# A minibinder against a Bacteroidales TIR domain protein

The starting design is a 66-residue helical minibinder set against a Toll/interleukin-1 receptor (TIR) domain-containing protein from Bacteroidales. The structures and outcomes here all come from prediction, so they are plausible estimates and not measurements.

Target sequence: MPNPDIPIDDKANPNPDEMDHQVFISYSRKDSEAVRPICGILNELNVKYWIDIDGIYSGDNYKEIIGHAIKETDLVLFVSSVNSNSSKNVTKEIGLADKYGKTIIPVRLDNSPYNPKIDYDLNSIDCIDISGGNPEMYEKLRKTVRARLVISCSSTKK

Starting design: QRRIASDAEAADLRRIVRQVRIALAENPELGRYQARNVLRHFLKHRGLRLSPAQNAEINRIIEGAQ

Predicted structure:
């Protein structure tokens, strides 16, 4: 427990110049078990990420939060499944990511088709299929994330 | 400069971070992680900071078991 005599608010408040997250993870809550190893990889890479929580942000707060979170990220991981491809919120998020010109990497949990509203944007993009638990595909995910964020970091350094 | 959140604004932030923890109850580490993202977002985009008392209460909610 923090010492109450320490001015915690100065240390706990976010630095306004700090990037909040590099990766936005778009997924259905019904797939929460499968998201854990994905977040594990991001943690190993010391990558900051935003976990989308379908249905929790009601009303005006949802639109404000999600719009800003997607616009401020370098990379969108779309966790594709029968659940996420039938989610209106997830498909809107992918459409918004495309509108903002964000790199989208589909991470497949199953062979479900993409929602028709986003299929055109995604059908030509290489995906990472982790449905079989293949360690090589998790390594491909790690390498892909590292490569995309290195490119983005190089741009900001200039 | 950021201004200290009003009582109403702090209460709203506590409610929102609590909702995040509940939604991610099966993944408590992710819940704590995302609750901090959401808190940072609102402080940043609404130009707010927390008093020591407000900060202590919100951190208790974020770190607490759910």
């Amino acid at each position: 427990m923090p010492n109450p005599d320490i001015p915690i608010d100065d240390k706990a408040n976010p630095n306004p110049d700090e990037m909040d997250h590099q990766v936005f993870i778009s997924y259905s809550r019904k797939d929460s078990e499968a998201v854990r190893p994905i977040c594990g990889i991001l943690n190993e890479l010391n990558v900051k990420y935003w976990i989308d929580i379908d249905g929790i942000y009601s009303g005006d707060n949802y639109k404000e939060i999600i719009g800003h979170a997607i616009k401020e990220t370098d990379l969108v991981l779309f966790v594709s499944s029968v659940n996420s491809n039938s989610s209106k919120n997830v498909t809107k998020e992918i459409g918004l990511a495309d509108k903002y010109g964000k790199t989208i990497i589909p991470v497949r949990l199953d062979n479900s088709p993409y929602n028709p509203k986003i299929d055109y944007d995604l059908n030509s993009i290489d995906c990472i299929d982790i449905s079989g638990g293949n360690p090589e595909m998790y390594e491909k995910l790690r390498k892909t994330v590292r490569a995309r964020l290195v490119i983005s970091c190089s741009s900001t350094k200039k | 400069q950021r201004r200290i959140a009003s009582d109403a604004e702090a209460a709203d932030l506590r409610r929102i971070v609590r909702q995040v923890r509940i939604a991610l109850a099966e993944n408590p580490e992710l819940g704590r992680y995302q609750a901090r993202n959401v808190l940072r977002h609102f402080l940043k985009h609404r130009g707010l900071r927390l008093s020591p008392a407000q900060n202590a209460e919100i951190n208790r909610i974020i770190e607490g078991a759910q």

Target residues are always marked as the target's, and all others belong to the binder. Helix 2 makes most of the contact. Its Y33, Q34 and N37 hydrogen-bond to the backbone of the target strand running from Y49 to I51. Further along, H41, F42 and H45 meet the target helix carrying I65, H68 and E72. Helix 1 lies on a hydrophobic target loop containing I53, I56 and Y57.

## 1. L24→F

The model says L24→F leaves the interface about as strong as before. Leucine in helix 1 rests on target I53, and the larger ring also reaches target I51. The pose shifts, with L39 gaining target P14 and Q19 losing target I56, so the gains and losses may cancel. The starting design remains the running best.

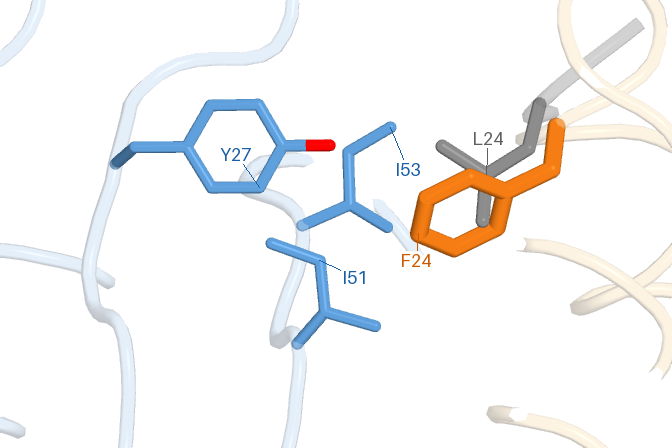
L24→F beside target Y27, I51 and I53, with the old side chain in gray, the new one in orange and the target's residues in blue. Here and below, any dashes link polar atoms that lie close in one sampled model; the text goes by what most predictions agree on, which may be fewer bonds.

## 2. N37→S

The N37→S variant is predicted to bind worse, and is dropped. Asparagine in helix 2 hydrogen-bonds to the backbone of target Y49 and lies against target W50. Serine keeps only the W50 contact, probably being too short to reach the strand backbone. The binder shifts and also loses contacts with target R36, C39 and P14.

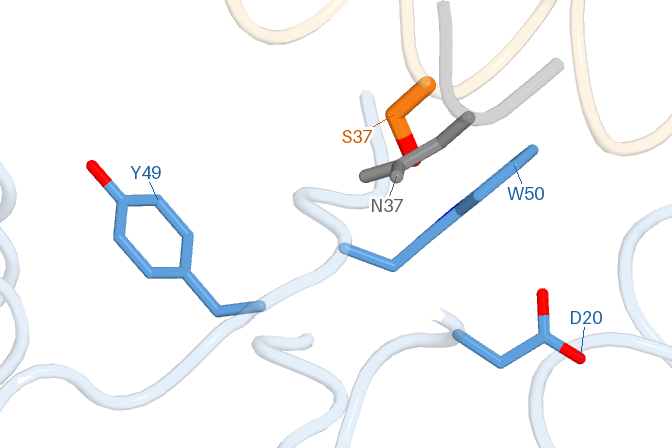
N37→S with target D20, Y49 and W50.

## 3. L30→Q

Per the model, L30→Q moves binding downward from the running best. Leucine, early in helix 2, covers target C39 and Y49. Glutamine leaves C39 and bonds to the Y49 backbone, while Y33 loses its own hold on that residue in the shifted pose. The new polar group seems to displace a useful interaction while giving up hydrophobic contact. L30 stays.

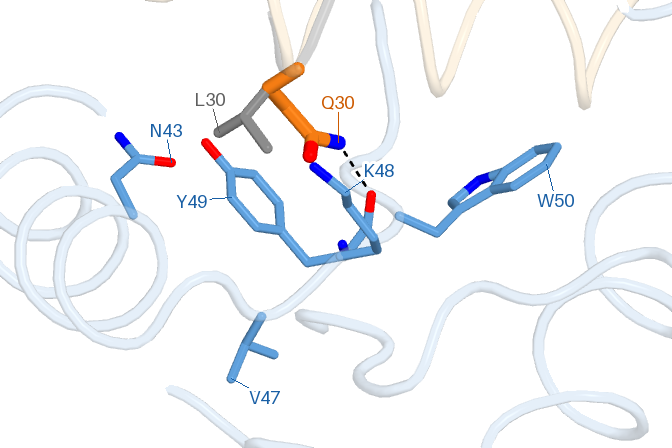
L30→Q near target N43, V47, K48, Y49 and W50, with the old binder laid onto the new pose.

## 4. V20→T / E26→R / K44→M

With V20→T / E26→R / K44→M, predicted affinity is roughly maintained. In helix 1, threonine keeps valine's contact with target I53, loses target I56 and hydrogen-bonds to target Y57. Loop position 26 bonds to target R36 through its backbone, which arginine can do as well as glutamate. Methionine in helix 2 gives up lysine's salt bridges to target D20 and E72. Those bridges may be dispensable, or the other changes may compensate. None of the changes is kept.

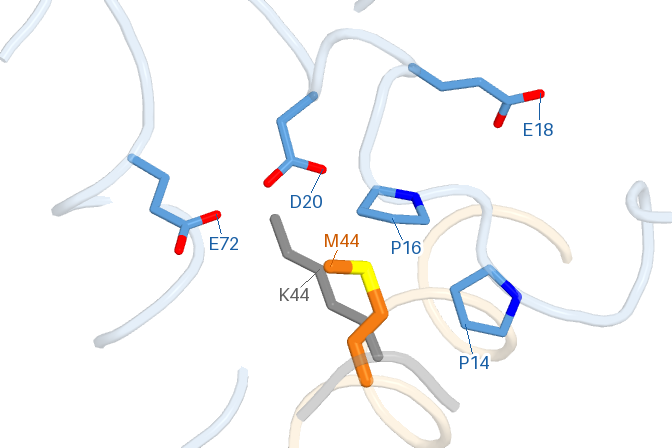
K44→M with target P14, P16, E18, D20 and E72.

## 5. Y33→E

The model says Y33→E greatly weakens the interface. Tyrosine in helix 2 both lies against target Y49 and hydrogen-bonds to its backbone, whereas glutamate only grazes target N43 and Y49. A carboxylate offers neither a broad ring face nor a hydrogen-bond donor, which likely explains the loss. Y33 stays.

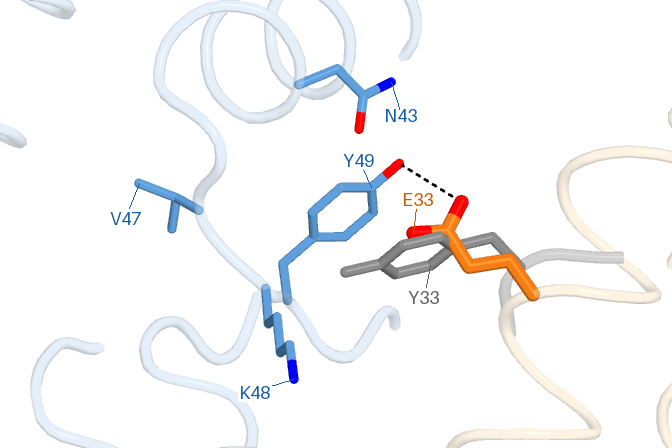
Y33→E with target N43, V47, K48 and Y49.

## 6. Q34→F / F42→H / R49→Q

The Q34→F / F42→H / R49→Q variant is predicted to bind far worse, and is discarded. The model cannot place it reliably, so only the old contacts offer clues. In helix 2, Q34 sits among target W50, I51 and I53 and bonds to the I51 backbone, and F42 rests on target I65. Loop residue R49 hardly reaches target N13. Phenylalanine cannot make glutamine's hydrogen bond, so Q34→F is a natural suspect, but it is not tested alone.

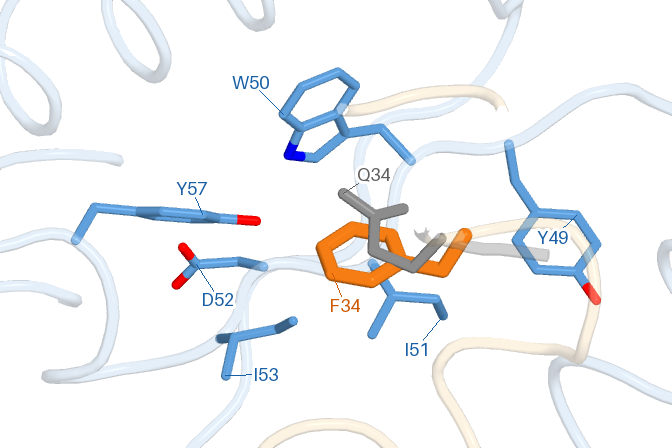
Q34→F by target Y49, W50, I51, D52, I53 and Y57, with the variant laid onto the earlier design's pose.

## 7. H41→A

Per the model, binding after H41→A probably moves downward, and the change is not kept. Histidine in helix 2 fills the space between target W50, I65 and H68. Alanine touches target M19 and I65 but leaves both rings. The pose shifts and K44 loses its salt bridge to target D20, suggesting that histidine helps seat the helix.

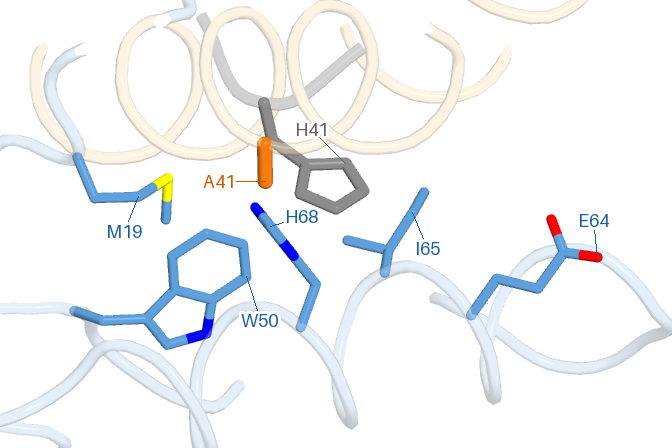
H41→A with target M19, W50, E64, I65 and H68.

## 8. R2→I / N27→T / N37→L

Computed affinity decreases with R2→I / N27→T / N37→L, so the running best stands. Near the N-terminus, isoleucine loses arginine's contact with target P16. In the loop after helix 1, threonine settles more closely against target R36. Leucine at 37 still touches target W50 but, like serine in trial 2, lacks the bond to the target Y49 backbone. That fits a need for asparagine's amide, though the other changes may contribute.

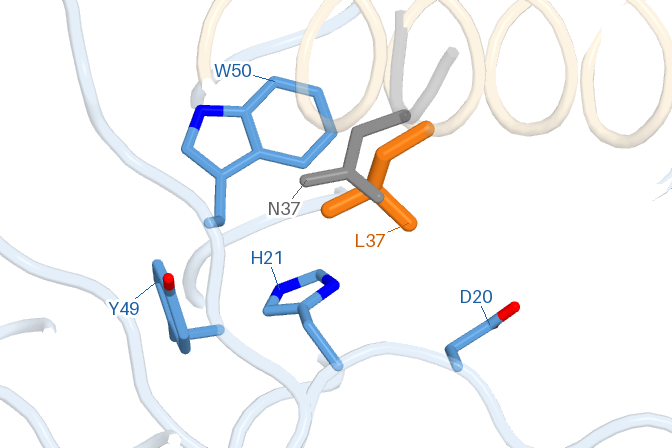
N37→L with target D20, H21, Y49 and W50.

## 9. D12→E / L24→F / N55→W

The model says D12→E / L24→F / N55→W strengthens the interface, and this becomes the running best. In helix 1, aspartate has no steady partner, while the longer glutamate hydrogen-bonds to target Y57 and N61. F24 trades target I53 for I51 and I56. In helix 3, asparagine only skims the target's N-terminal loop, whereas tryptophan spreads over target A12, N13 and P14. The pose shifts, and R2 gains a salt bridge to target D17.

The broad tryptophan ring is a plausible source of the gain, and L24→F alone is neutral in trial 1. Still, the separate contributions are unknown.

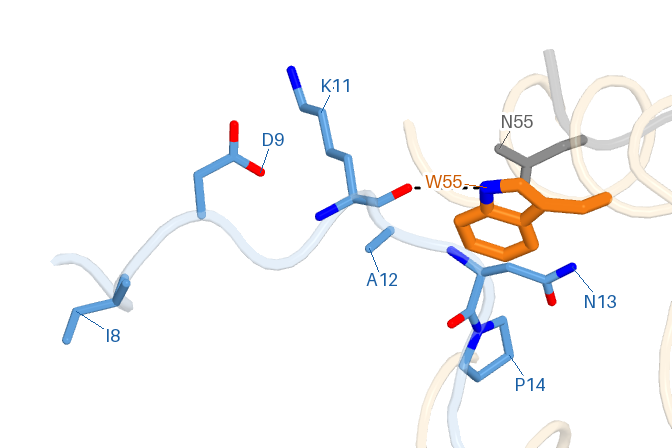
N55→W with target I8, D9, K11, A12, N13 and P14.

## 10. H41→L

For the H41→L variant, the modelled interface binds worse. In the new running best, histidine hydrogen-bonds to target H21 and lies against target W50. Leucine fits among target W50, I65, H68 and A69 but cannot make that bond. Together with the alanine result, this suggests the site prefers a polar ring to plain hydrophobic filling. H41 stays.

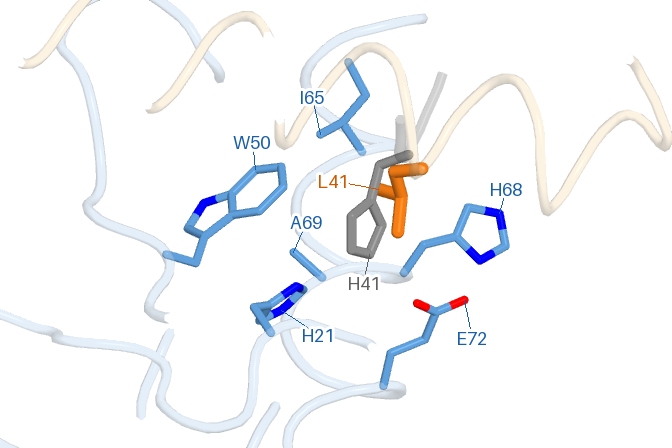
H41→L with target H21, W50, I65, H68, A69 and E72.

## 11. A23→G

Per the model, A23→G moves binding upward, making it the running best. This helix 1 position keeps its backbone hydrogen bond to target R29 and loses its methyl contact with target I56. Elsewhere, the binder's R36 gains contact with target D10, including a bond to its backbone, while E26 loses its backbone bond to target R36. The local contacts do not explain the gain, though removing the methyl may let the binder settle more comfortably.

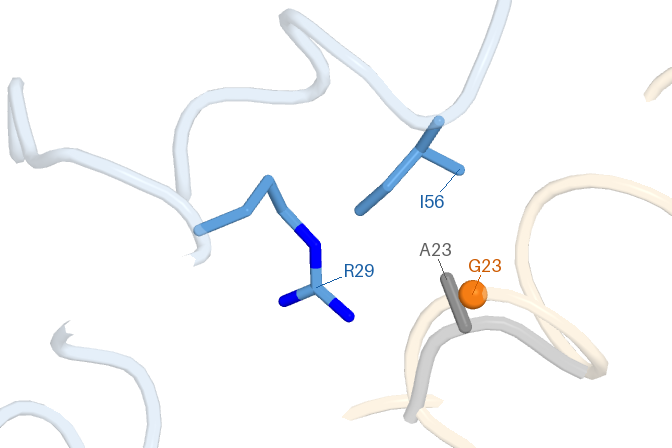
A23→G with target R29 and I56.

## 12. H45→I

Predicted affinity decreases with H45→I, and the change is dropped. Histidine, late in helix 2, lies on target H68 and hydrogen-bonds to target E72. Isoleucine touches target E64, I65 and H68 but offers E72 no partner. The more distant bonds to target R29 and D10 also disappear. As at position 41, added nonpolar contact does not appear to repay a lost hydrogen bond.

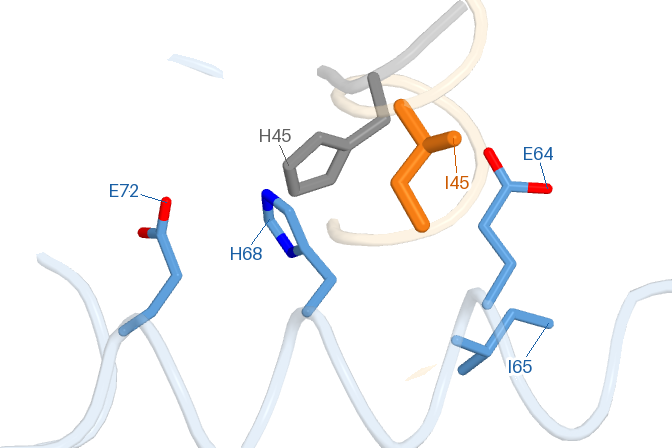
H45→I with target E64, I65, H68 and E72.

## 13. R2→P

The model says R2→P weakens the interface. Arginine lies along target P16 and forms a salt bridge with target D17, while proline makes no lasting contact. L43 also loses target P16, and the binder's R36 loses target D10. The long, positive side chain seems to help hold the target's acidic N-terminal loop, and it is retained.

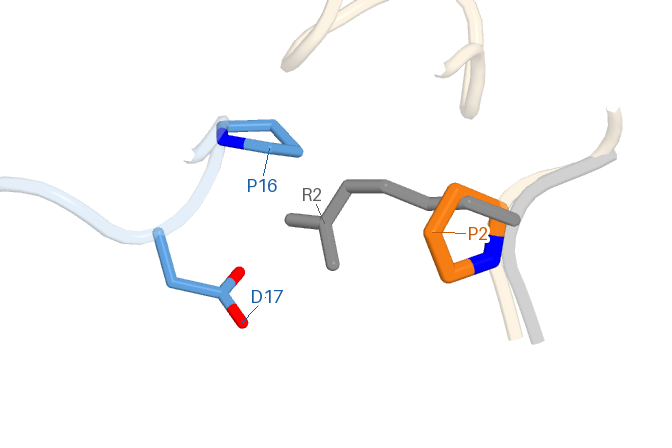
R2→P with target P16 and D17.

## 14. Y33→L

The Y33→L variant is expected to bind far worse, and is discarded. Leucine still touches target Y49 but cannot bond to its backbone, and neighboring Q34 loses target I53. Since glutamate also fares badly here, the position appears to need tyrosine's combination of ring and hydroxyl. Hydrophobicity alone is not enough.

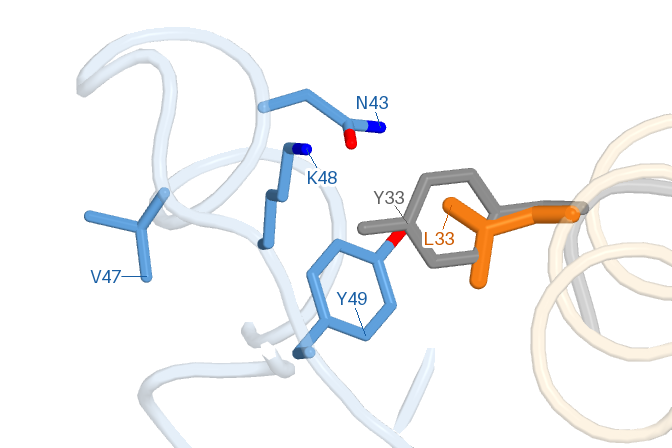
Y33→L with target N43, V47, K48 and Y49.

## 15. Y33→Q / H41→L / W55→E

Per the model, Y33→Q / H41→L / W55→E moves binding sharply downward, leaving the running best in place. Glutamine hydrogen-bonds to target Y49 but loses tyrosine's ring contact and backbone bond. Leucine again gives up histidine's hydrogen bonds, here to target H21 and E72. Glutamate at 55 touches only target A12, where tryptophan covers target K11 through P14. Changes at 33 and 41 are already costly alone, so this trial says little about W55 itself.

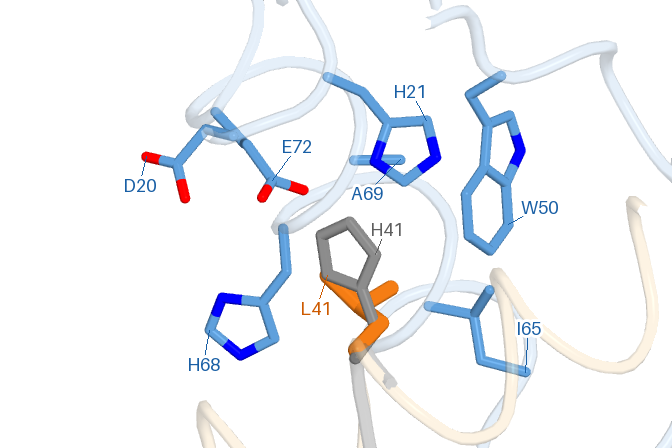
H41→L with target D20, H21, W50, I65, H68, A69 and E72.

## 16. P52→R

Computed affinity decreases with P52→R, so proline stays. At the start of helix 3 it has no steady target contact, and arginine merely brushes target P7 and D9. Elsewhere, I16 and Q19 lose target Y57. The contacts at position 52 do not account for the result. Proline often favors the first turn of a helix, so its role may be structural.

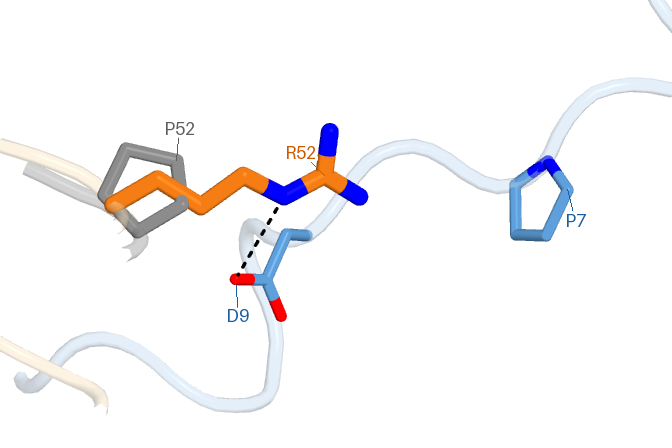
P52→R with target P7 and D9.

## 17. E12→N / F24→L / E29→F

The model says E12→N / F24→L / E29→F greatly weakens the interface, and the variant is dropped. E12 by now only grazes target N61, and asparagine has no steady partner. Leucine at 24 returns to target I53, leaving target I51 and I56. In helix 2, E29 hardly meets target R36, whereas phenylalanine engages target P4, D5, I6 and I8. Meanwhile I16 and Q19 lose target Y57. New contact with the target's tail may not offset a looser helix 1, but no single change can be blamed.

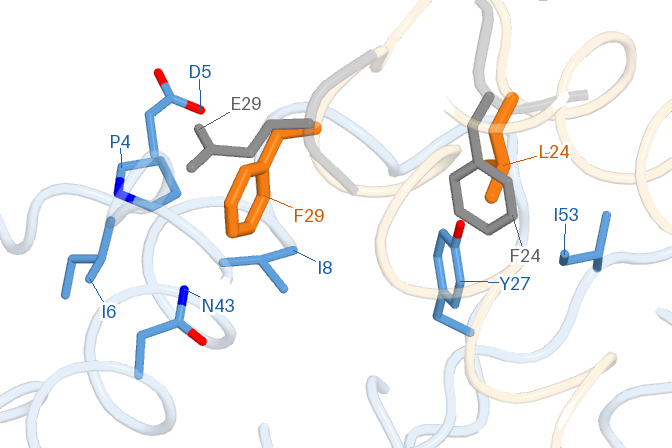
F24→L and E29→F with target P4, D5, I6, I8, Y27, N43 and I53.

## The final design

The best design is that of trial 11, carrying D12→E / A23→G / L24→F / N55→W. It is predicted to bind far better than the starting design, with a confidently modelled interface.

Final sequence: QRRIASDAEAAELRRIVRQVRIGFAENPELGRYQARNVLRHFLKHRGLRLSPAQWAEINRIIEGAQ

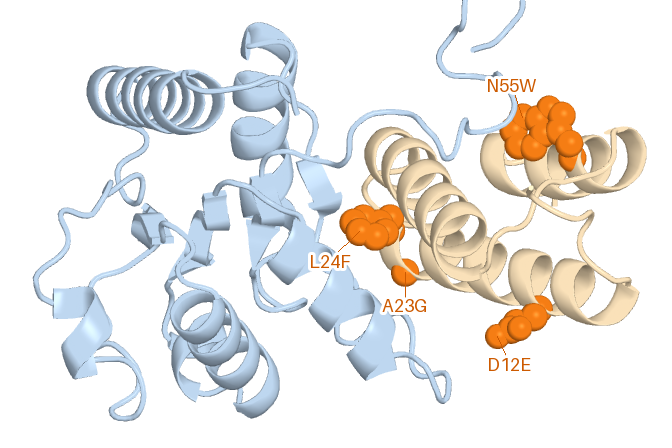
The whole final complex, with the target in pale blue, the binder in pale orange and the side chains that differ from the start as orange spheres.

## What this target wants

The predictions favor a helix whose side chains hydrogen-bond to the backbone of the target's Y49 to I51 strand while covering its side chains. Tyrosine at 33 is the clearest preference, followed by asparagine at 37. Glutamine at 34 plays a similar part, though it is tested only in combination. Nearby, leucine at 30 supplies hydrophobic cover for target C39.

Toward target H21, H68 and E72, the predictions favor histidines at 41 and 45, which both fill space and hydrogen-bond. Along the target's N-terminal loop, they favor arginine at 2 and, with less certainty, tryptophan at 55. Glycine at 23 and proline at 52 are preferred for reasons the contacts leave unclear. F24 and E12 arrive with an improvement but have no demonstrated benefit of their own.

The main thing to avoid is replacing these hydrogen-bonding side chains with shorter or purely hydrophobic ones, even when the replacement touches more of the target. Adding a polar group at 30, where it seems to compete with Y33, is also predicted to weaken binding.